# Reshaping an antibody Fv against an ANTAR domain protein

The target was an ANTAR domain-containing protein from Mycolicibacter kumamotonensis.

Target sequence: MKTTHTRTREQHMADVAAATLHRLDILVEELEALHFQLMMLGDFTHDTDTDLAHALMNAAFAAQVIGSEQVNELVERVAATLPVRPAEGWSAA

Starting heavy (HC) and light (LC) chains, each numbered sequentially: VH: EVKLVESGGGLVKLGGSLKLSCAASGFTFRYYIMSWVRQTPEKRLELVAAIYGRSKPSYYPDTVKGLFTISRDNAKNTLYLQMSRLKSEDTALYYCTRIKQPDPYEISLDYWGQGTSVTVSS VL: DIVLTQSTSSLSASLGDRVTITCRASQDYSNSLSWYQQRPDGTVKLLIYYASNLQSGVPSRFSGSGSGTDYSLTITNLEQEDIATYFCQQYGGSFRITFGGGTKLEIK

Folding the sequences together gives this model.
């Protein structure tokens, strides 16, 4: 007896990729929120210990690079490698 | 070529509303924090809003907080500024601007549009 | 809040000249001063960021210097295209941005 609905391996892979892309998008949002908070901390560190100032700059750079560039680039590359591309224009520029 | 093109300016009565648009091209729009800067008739420049790539967080100076709303549509590569309860001091040339990779100690604006003019009259 | 003062509102100079435009901040914030060129048609370009870093694509005849509260923009070998108003801008933390009043440069 054959079911009227079956999920192909390609459909399963697309579902996993969509869920993964959603998680990565949330990560970008969280990293941007962190970057914003790090921008606020500059008020307390701009004239303090050089080591603390360098640590804050490094943290802000990491949040910006990871969130704004690397994770977004990963999202685009994952979407591009799928046999069934997502229909949404997430990374359309 | 990075390009920012504003539109939607015009003449508006005191207390009125207006929505500005900025079409962006030549870069990956969603990667960048975008902002609006206005220049008054006295030629003074003022940041009036900024917004992160995923539309949150956003920033407003106290002068326009609760009156202006910045937003973006990354699918259309478009930045918006909704202005409400407009006052005569809101008369200005409004620039769409891109923030150069900010850090806790520096913000600079590496690309500017040509501006769209808003005049608030009584 | 930081107040930026460009004490000279207008300058006249000849082609080939060297000019210096000054900007004074009411308080220091980590040398976070930028310079912008606004041409007569309204186009604006970033010239200098972090007091002395030349923005990509800006001619090397532009330079920035200064620290603390005293900053300057120097333009050497003035060209006709340098007719513009020059603004300083400082970041004062928490997305607070202040601009100077501008210095209009005219060429005789």

Every structure and binding effect described here was computed, not measured.

## Step 1

HC tyrosine 52 to alanine, LC tyrosine 29 to aspartate and LC tyrosine 91 to valine were together predicted to be severely damaging. HC Tyr52 had lain against target Glu32, His35 and Phe36, hydrogen bonding to the last two. LC Tyr29 had touched target His46, and LC Tyr91 target Met39. The variant could not be placed reliably, perhaps because so much aromatic surface disappeared at once.

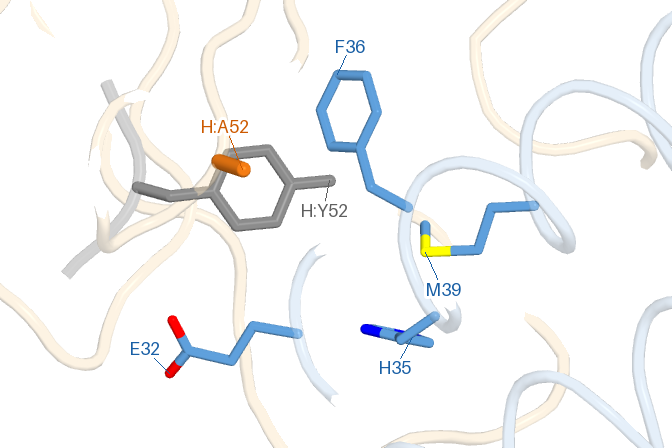
HC tyrosine 52 to alanine near target Glu32, His35, Phe36 and Met39, with the old side chain gray, the new one orange and target residues blue. Only one of the repeated predictions is pictured each time, with dashes for its possible hydrogen bonds; the text goes by what most predictions agree on, which may be fewer bonds.

## Step 2

Three CDR-H3 mutations, HC isoleucine 99 to leucine, glutamine 101 to asparagine and glutamate 106 to aspartate, were predicted to be highly deleterious. Only HC Gln101 had made a steady contact, a hydrogen bond to target Glu69. Shortening it may have broken that bond, or the loop may have changed shape, but no trustworthy complex emerged to tell.

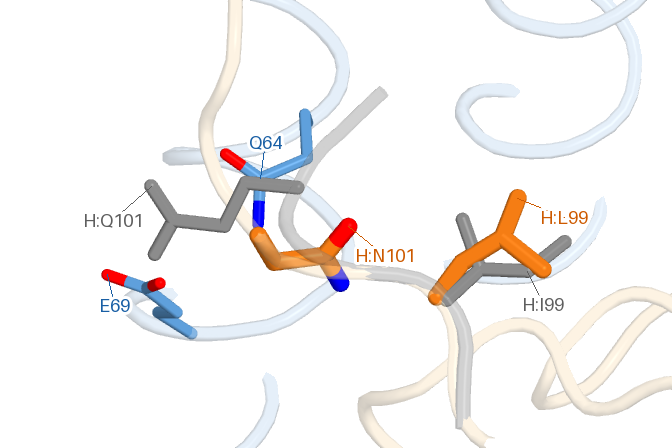
HC glutamine 101 to asparagine and isoleucine 99 to leucine, overlaid on the earlier pose, with target Gln64 and Glu69.

## Step 3

HC proline 102 to threonine was predicted to be beneficial and gave the new working design. The proline had rested on target His35 and Met39, with a backbone hydrogen bond to His35, whereas the threonine only grazed target Phe61.

The binder shifted, however. HC Gln101 now hydrogen bonded to target His35 and leaned on Phe61, and HC Tyr31 bonded to the backbone of target Asn72, although HC Arg30 lost its salt bridge to target Glu76. Removing the rigid proline probably let the neighbouring residues settle more favorably.

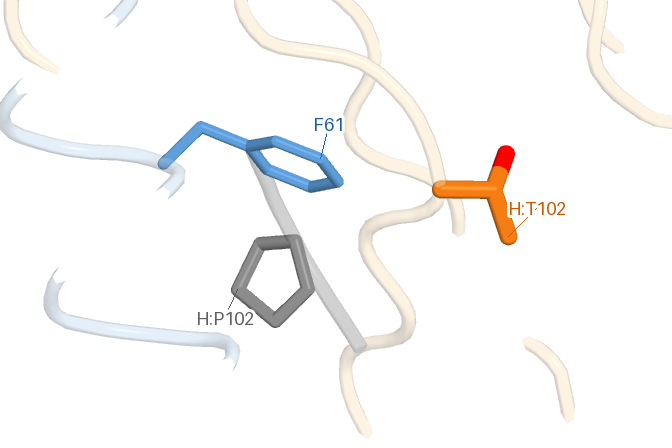
HC proline 102 to threonine near target Phe61, with the old binder overlaid on the new pose.

## Step 4

With HC arginine 54 to phenylalanine and LC phenylalanine 95 to isoleucine, the Fv was predicted to bind much more weakly. HC Phe54 still lay beside target Glu29 and Glu32 but could not replace the arginine's salt bridge to target Asp25. LC Ile95 gave up the ring's close fit with target His35 and Phe36. An uncharged ring on an acidic patch and a smaller side chain on an aromatic one could both have contributed.

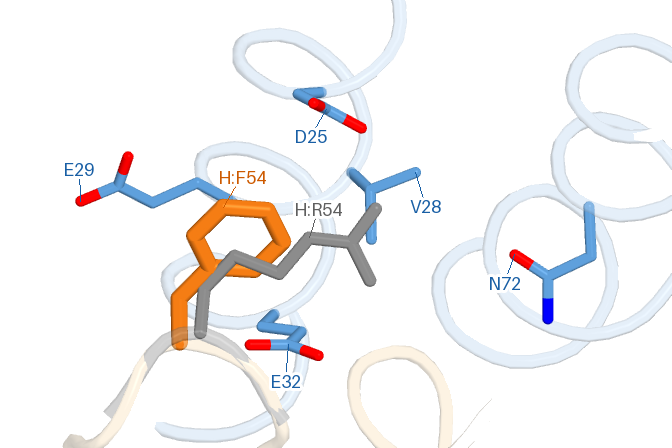
HC arginine 54 to phenylalanine, with target Asp25, Val28, Glu29, Glu32 and Asn72.

## Step 5

Combining HC tyrosine 52 to phenylalanine, HC threonine 102 to tyrosine and LC serine 94 to alanine was predicted to be very damaging. The first removed the hydroxyl that had bonded to target His35, the second added bulk near target Phe61, and the third trimmed a residue touching target Met40 and Asp43. Without a dependable model of the complex, the cause remained unclear.

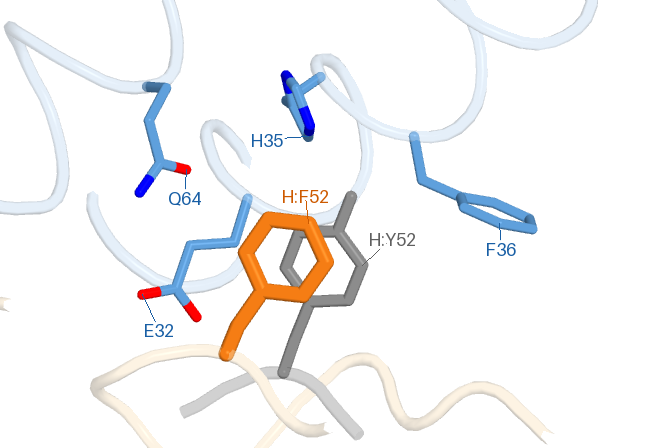
HC tyrosine 52 to phenylalanine, with target Glu32, His35, Phe36 and Gln64.

## Step 6

LC tyrosine 29 to aspartate, paired with LC glycine 93 to serine, was predicted to be deleterious. The tyrosine had hydrogen bonded to target Asp43 and touched His46, while the aspartate held neither. LC Ser93 formed its own bond to target Asp43, but this apparently did not make up for a short, negative side chain replacing the ring near that acid.

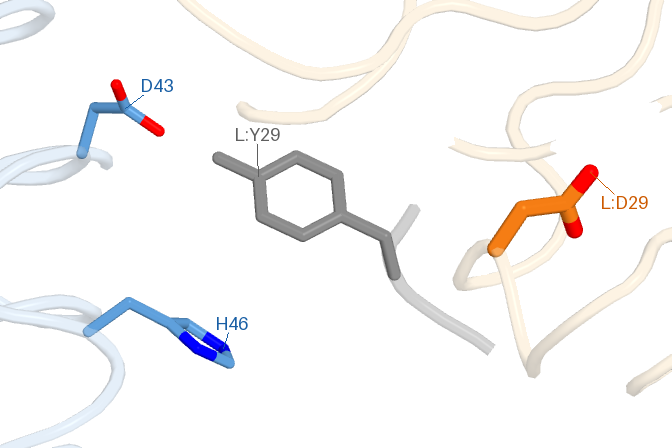
LC tyrosine 29 to aspartate, with target Asp43 and His46.

## Step 7

HC proline 57 to isoleucine and LC tyrosine 91 to serine were jointly predicted to be advantageous, and both entered the working design. HC Ile57 covered target Ala33 and Phe36 as the proline had, while LC Ser91 let go of target Met39.

Elsewhere, HC Lys56 reached target Glu29, HC Tyr59 met target Phe36, and HC Arg30 regained its salt bridge to target Glu76. CDR-H2 may have seated better without proline, though neither mutation was tested alone.

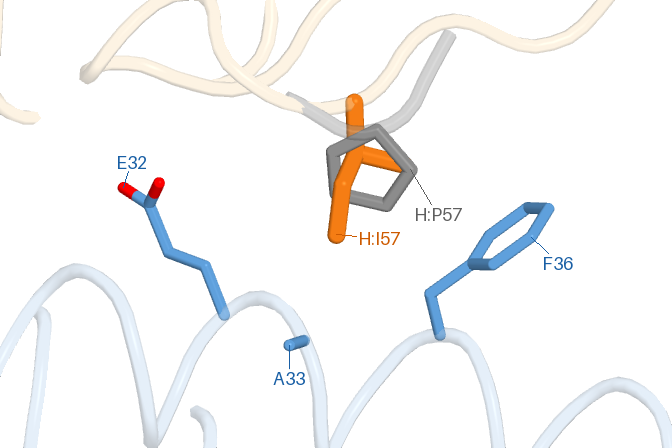
HC proline 57 to isoleucine, with target Glu32, Ala33 and Phe36.

## Step 8

The pair HC serine 58 to alanine and HC aspartate 103 to glycine was predicted to be neutral, and was not kept. Before and after, HC position 58 only brushed target Phe36 and HC position 103 only brushed target Phe61, so there was probably little to lose.

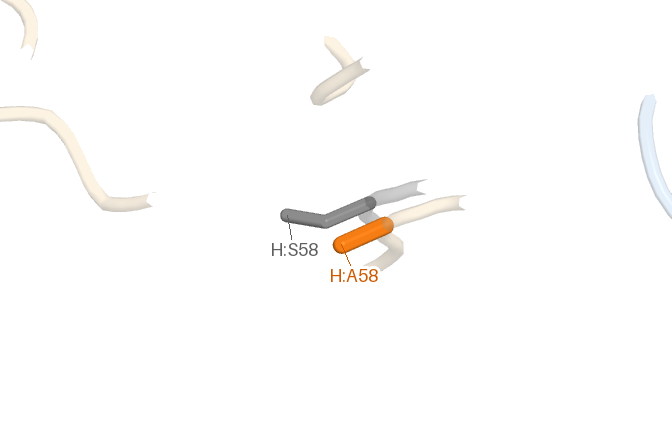
HC serine 58 to alanine, with no target residue close enough to show.

## Step 9

Alone, HC aspartate 103 to glycine was again predicted to be tolerated, leaving the working design unchanged. The glancing contact with target Phe61 persisted. HC Arg30 lost its salt bridge to target Glu76 and LC Phe95 slipped off target Phe36, with no evident cost.

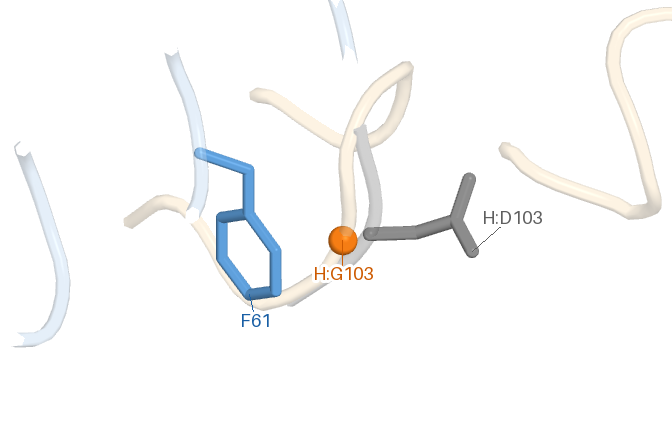
HC aspartate 103 to glycine, beside target Phe61.

## Step 10

HC isoleucine 57 to valine was predicted to be neutral, so isoleucine stayed. Both branched, nonpolar side chains sat on target Ala33 and Phe36, suggesting that the extra carbon added little.

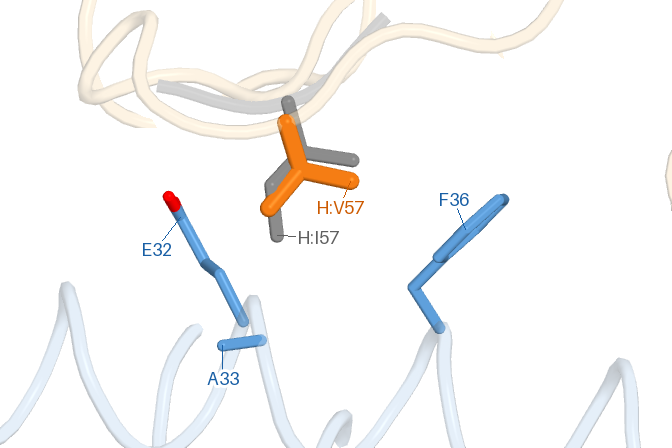
HC isoleucine 57 to valine, with target Glu32, Ala33 and Phe36.

## Step 11

A variant carrying HC tyrosine 52 to serine, arginine 54 to histidine and aspartate 103 to isoleucine was predicted to bind far more weakly. HC Ser52 still touched target Glu32 and Phe36 but lost His35. HC His54 hydrogen bonded to target Glu32, yet lacked the arginine's links to target Asp25 and Asn72. HC Ile103 remained peripheral, while HC Pro104 came away from target Met57 and Asn58. The lost ring and positive charge were the likeliest causes.

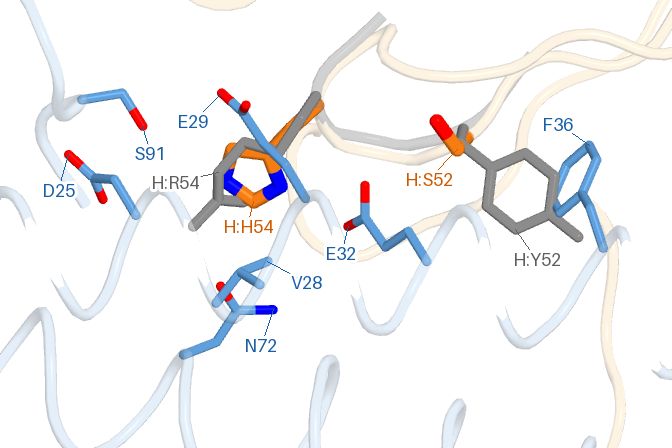
HC arginine 54 to histidine and tyrosine 52 to serine, with target Asp25, Val28, Glu29, Glu32, Phe36, Asn72 and Ser91.

## Step 12

HC threonine 102 to tryptophan was predicted to be damaging. The large ring found new contacts with target Ser68 and Glu69, but neighbouring HC Gln101 lost its hold on target His35 and Phe61. This reversed gains from step 3, suggesting that the position mattered mainly for how it placed its neighbour.

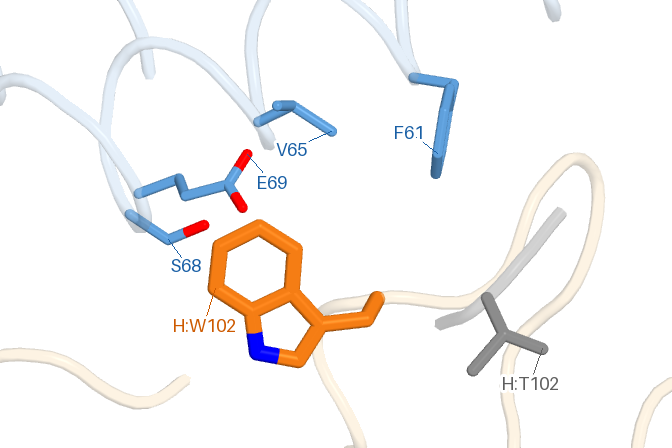
HC threonine 102 to tryptophan, with target Phe61, Val65, Ser68 and Glu69.

## Step 13

Together, HC tyrosine 31 to glutamate, tyrosine 52 to phenylalanine and proline 104 to isoleucine were predicted to be tolerated, and were not adopted. HC Glu31 lost the tyrosine's hydrogen bonds to target Asn72 and Glu76 and brought negative charge near the latter. The contacts did not explain why this cost nothing overall.

HC Phe52 kept the ring against target Glu32, His35 and Phe36 without the hydrogen bond, and HC Ile104 still covered target Met57, Asn58 and Phe61. The hydroxyl of HC Tyr52 thus seemed dispensable here.

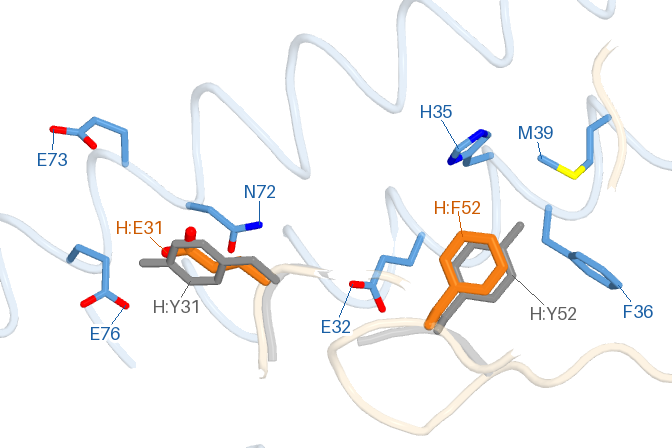
HC tyrosine 52 to phenylalanine and tyrosine 31 to glutamate, with target Glu32, His35, Phe36, Met39, Asn72, Glu73 and Glu76.

## Step 14

HC isoleucine 57 to proline with HC threonine 102 to glycine was predicted to be strongly deleterious. The proline kept target Phe36 but lost Ala33, and nearby HC Arg54 and Lys56 lost their close fit with target Glu32 and Glu29, respectively. HC Gly102 only skimmed target Phe61 and Glu69. Despite new hydrogen bonds from HC Tyr105 to target His54 and Asn58, stiffening one loop while loosening another may have unsettled the interface.

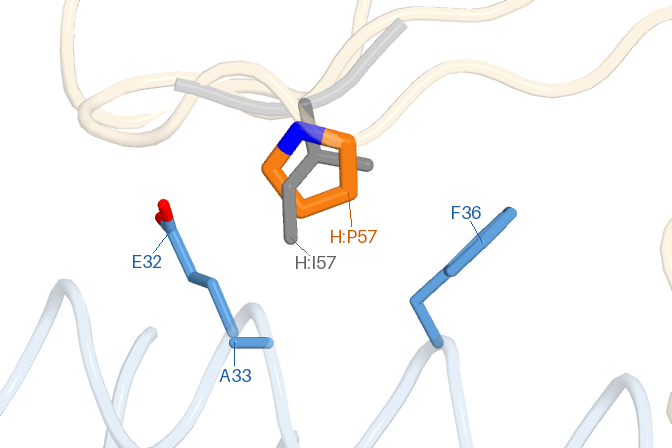
HC isoleucine 57 to proline, with target Glu32, Ala33 and Phe36.

## Step 15

After HC arginine 54 to lysine, HC tyrosine 59 to leucine and LC phenylalanine 95 to leucine, the Fv was predicted to bind more weakly. Lysine preserved the salt bridge to target Asp25 but not the hydrogen bond to target Asn72. HC Leu59 still touched target Phe36, whereas LC Leu95 lost both Phe36 and Met39 on the target. Either loss could have outweighed keeping the charge.

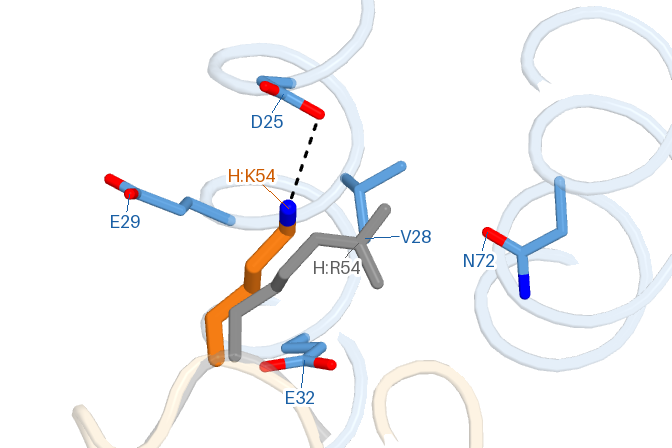
HC arginine 54 to lysine, with target Asp25, Val28, Glu29, Glu32 and Asn72.

## Step 16

The combination of HC tyrosine 52 to leucine, HC lysine 56 to alanine and LC arginine 96 to methionine was predicted to be severely deleterious. It removed the ring beside target His35 and Phe36, the lysine on target Glu29, and the salt bridge to target Asp43. No binding position could be assigned with confidence, so their separate effects were unknown.

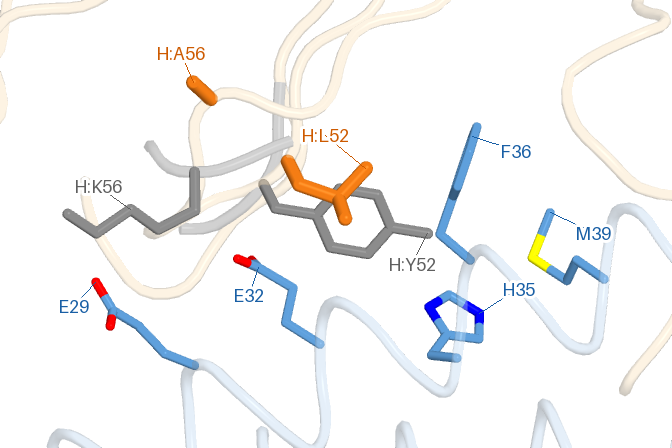
HC tyrosine 52 to leucine and lysine 56 to alanine, with target Glu29, Glu32, His35, Phe36 and Met39.

## Step 17

HC lysine 56 to glycine, aspartate 103 to glycine and isoleucine 107 to methionine were predicted to be beneficial, and all joined the working design. HC Met107 settled against target Met39, which the isoleucine had only grazed. HC Gly56 gave up target Glu29, but HC Ser55 took over that contact and hydrogen bonded to target Glu32, perhaps helped by the more flexible backbone.

HC Gly103 stayed marginal and had been neutral alone, so the gain probably involved the other mutations. It came despite HC Arg30 losing its salt bridge to target Glu76.

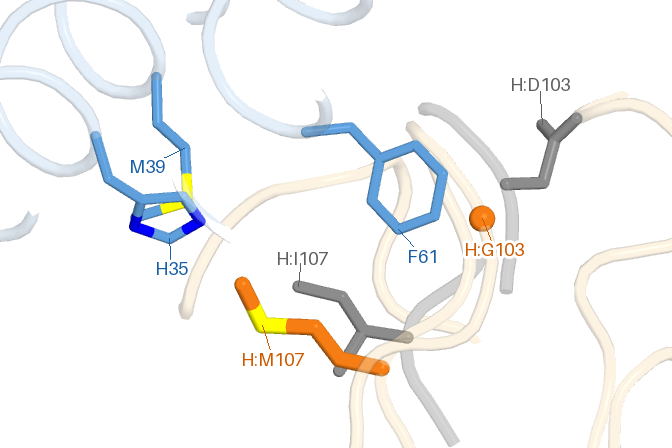
HC isoleucine 107 to methionine and aspartate 103 to glycine, with target His35, Met39 and Phe61.

## The resulting design

The step 17 design was the best overall, with a confidently modelled interface, and was predicted to bind much more tightly than the start. It carried HC Gly56, Ile57, Thr102, Gly103 and Met107, plus LC Ser91.

Final sequences: VH: EVKLVESGGGLVKLGGSLKLSCAASGFTFRYYIMSWVRQTPEKRLELVAAIYGRSGISYYPDTVKGLFTISRDNAKNTLYLQMSRLKSEDTALYYCTRIKQTGPYEMSLDYWGQGTSVTVSS VL: DIVLTQSTSSLSASLGDRVTITCRASQDYSNSLSWYQQRPDGTVKLLIYYASNLQSGVPSRFSGSGSGTDYSLTITNLEQEDIATYFCQQSGGSFRITFGGGTKLEIK

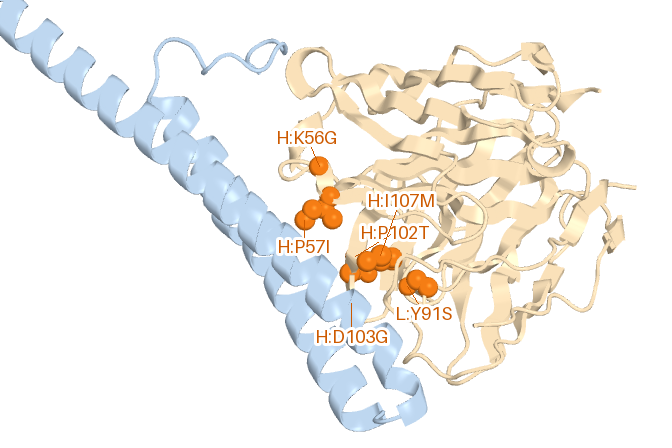
The whole final complex, with the target pale blue, the binder pale orange and side chains that differ from the start as orange spheres.

## What this target wants

The predictions favored nonpolar cover over target Ala33, His35, Phe36 and Met39: rings at HC 52 and LC 95, isoleucine or valine at HC 57, and possibly methionine at HC 107. Around it, they favored positive or hydrogen-bonding partners for the target's acids, with HC Arg30 and Arg54 at Asp25, HC Ser55 at Glu32 and LC Arg96 at Asp43.

In CDR-H3, threonine at HC 102 did better than proline or tryptophan, apparently by letting HC Gln101 reach target His35 and Phe61. HC Pro104 and Tyr105 covered the target helix bearing His54, Met57 and Phe61, while HC 58 and 103 appeared permissive.

The predictions argued against bulk at HC 102, proline at HC 57, nonaromatic residues at HC 52 or LC 95, aspartate at LC 29, and replacing HC Arg54. Most of these warnings came from combined mutations, so they were less certain than the single substitutions at HC 102.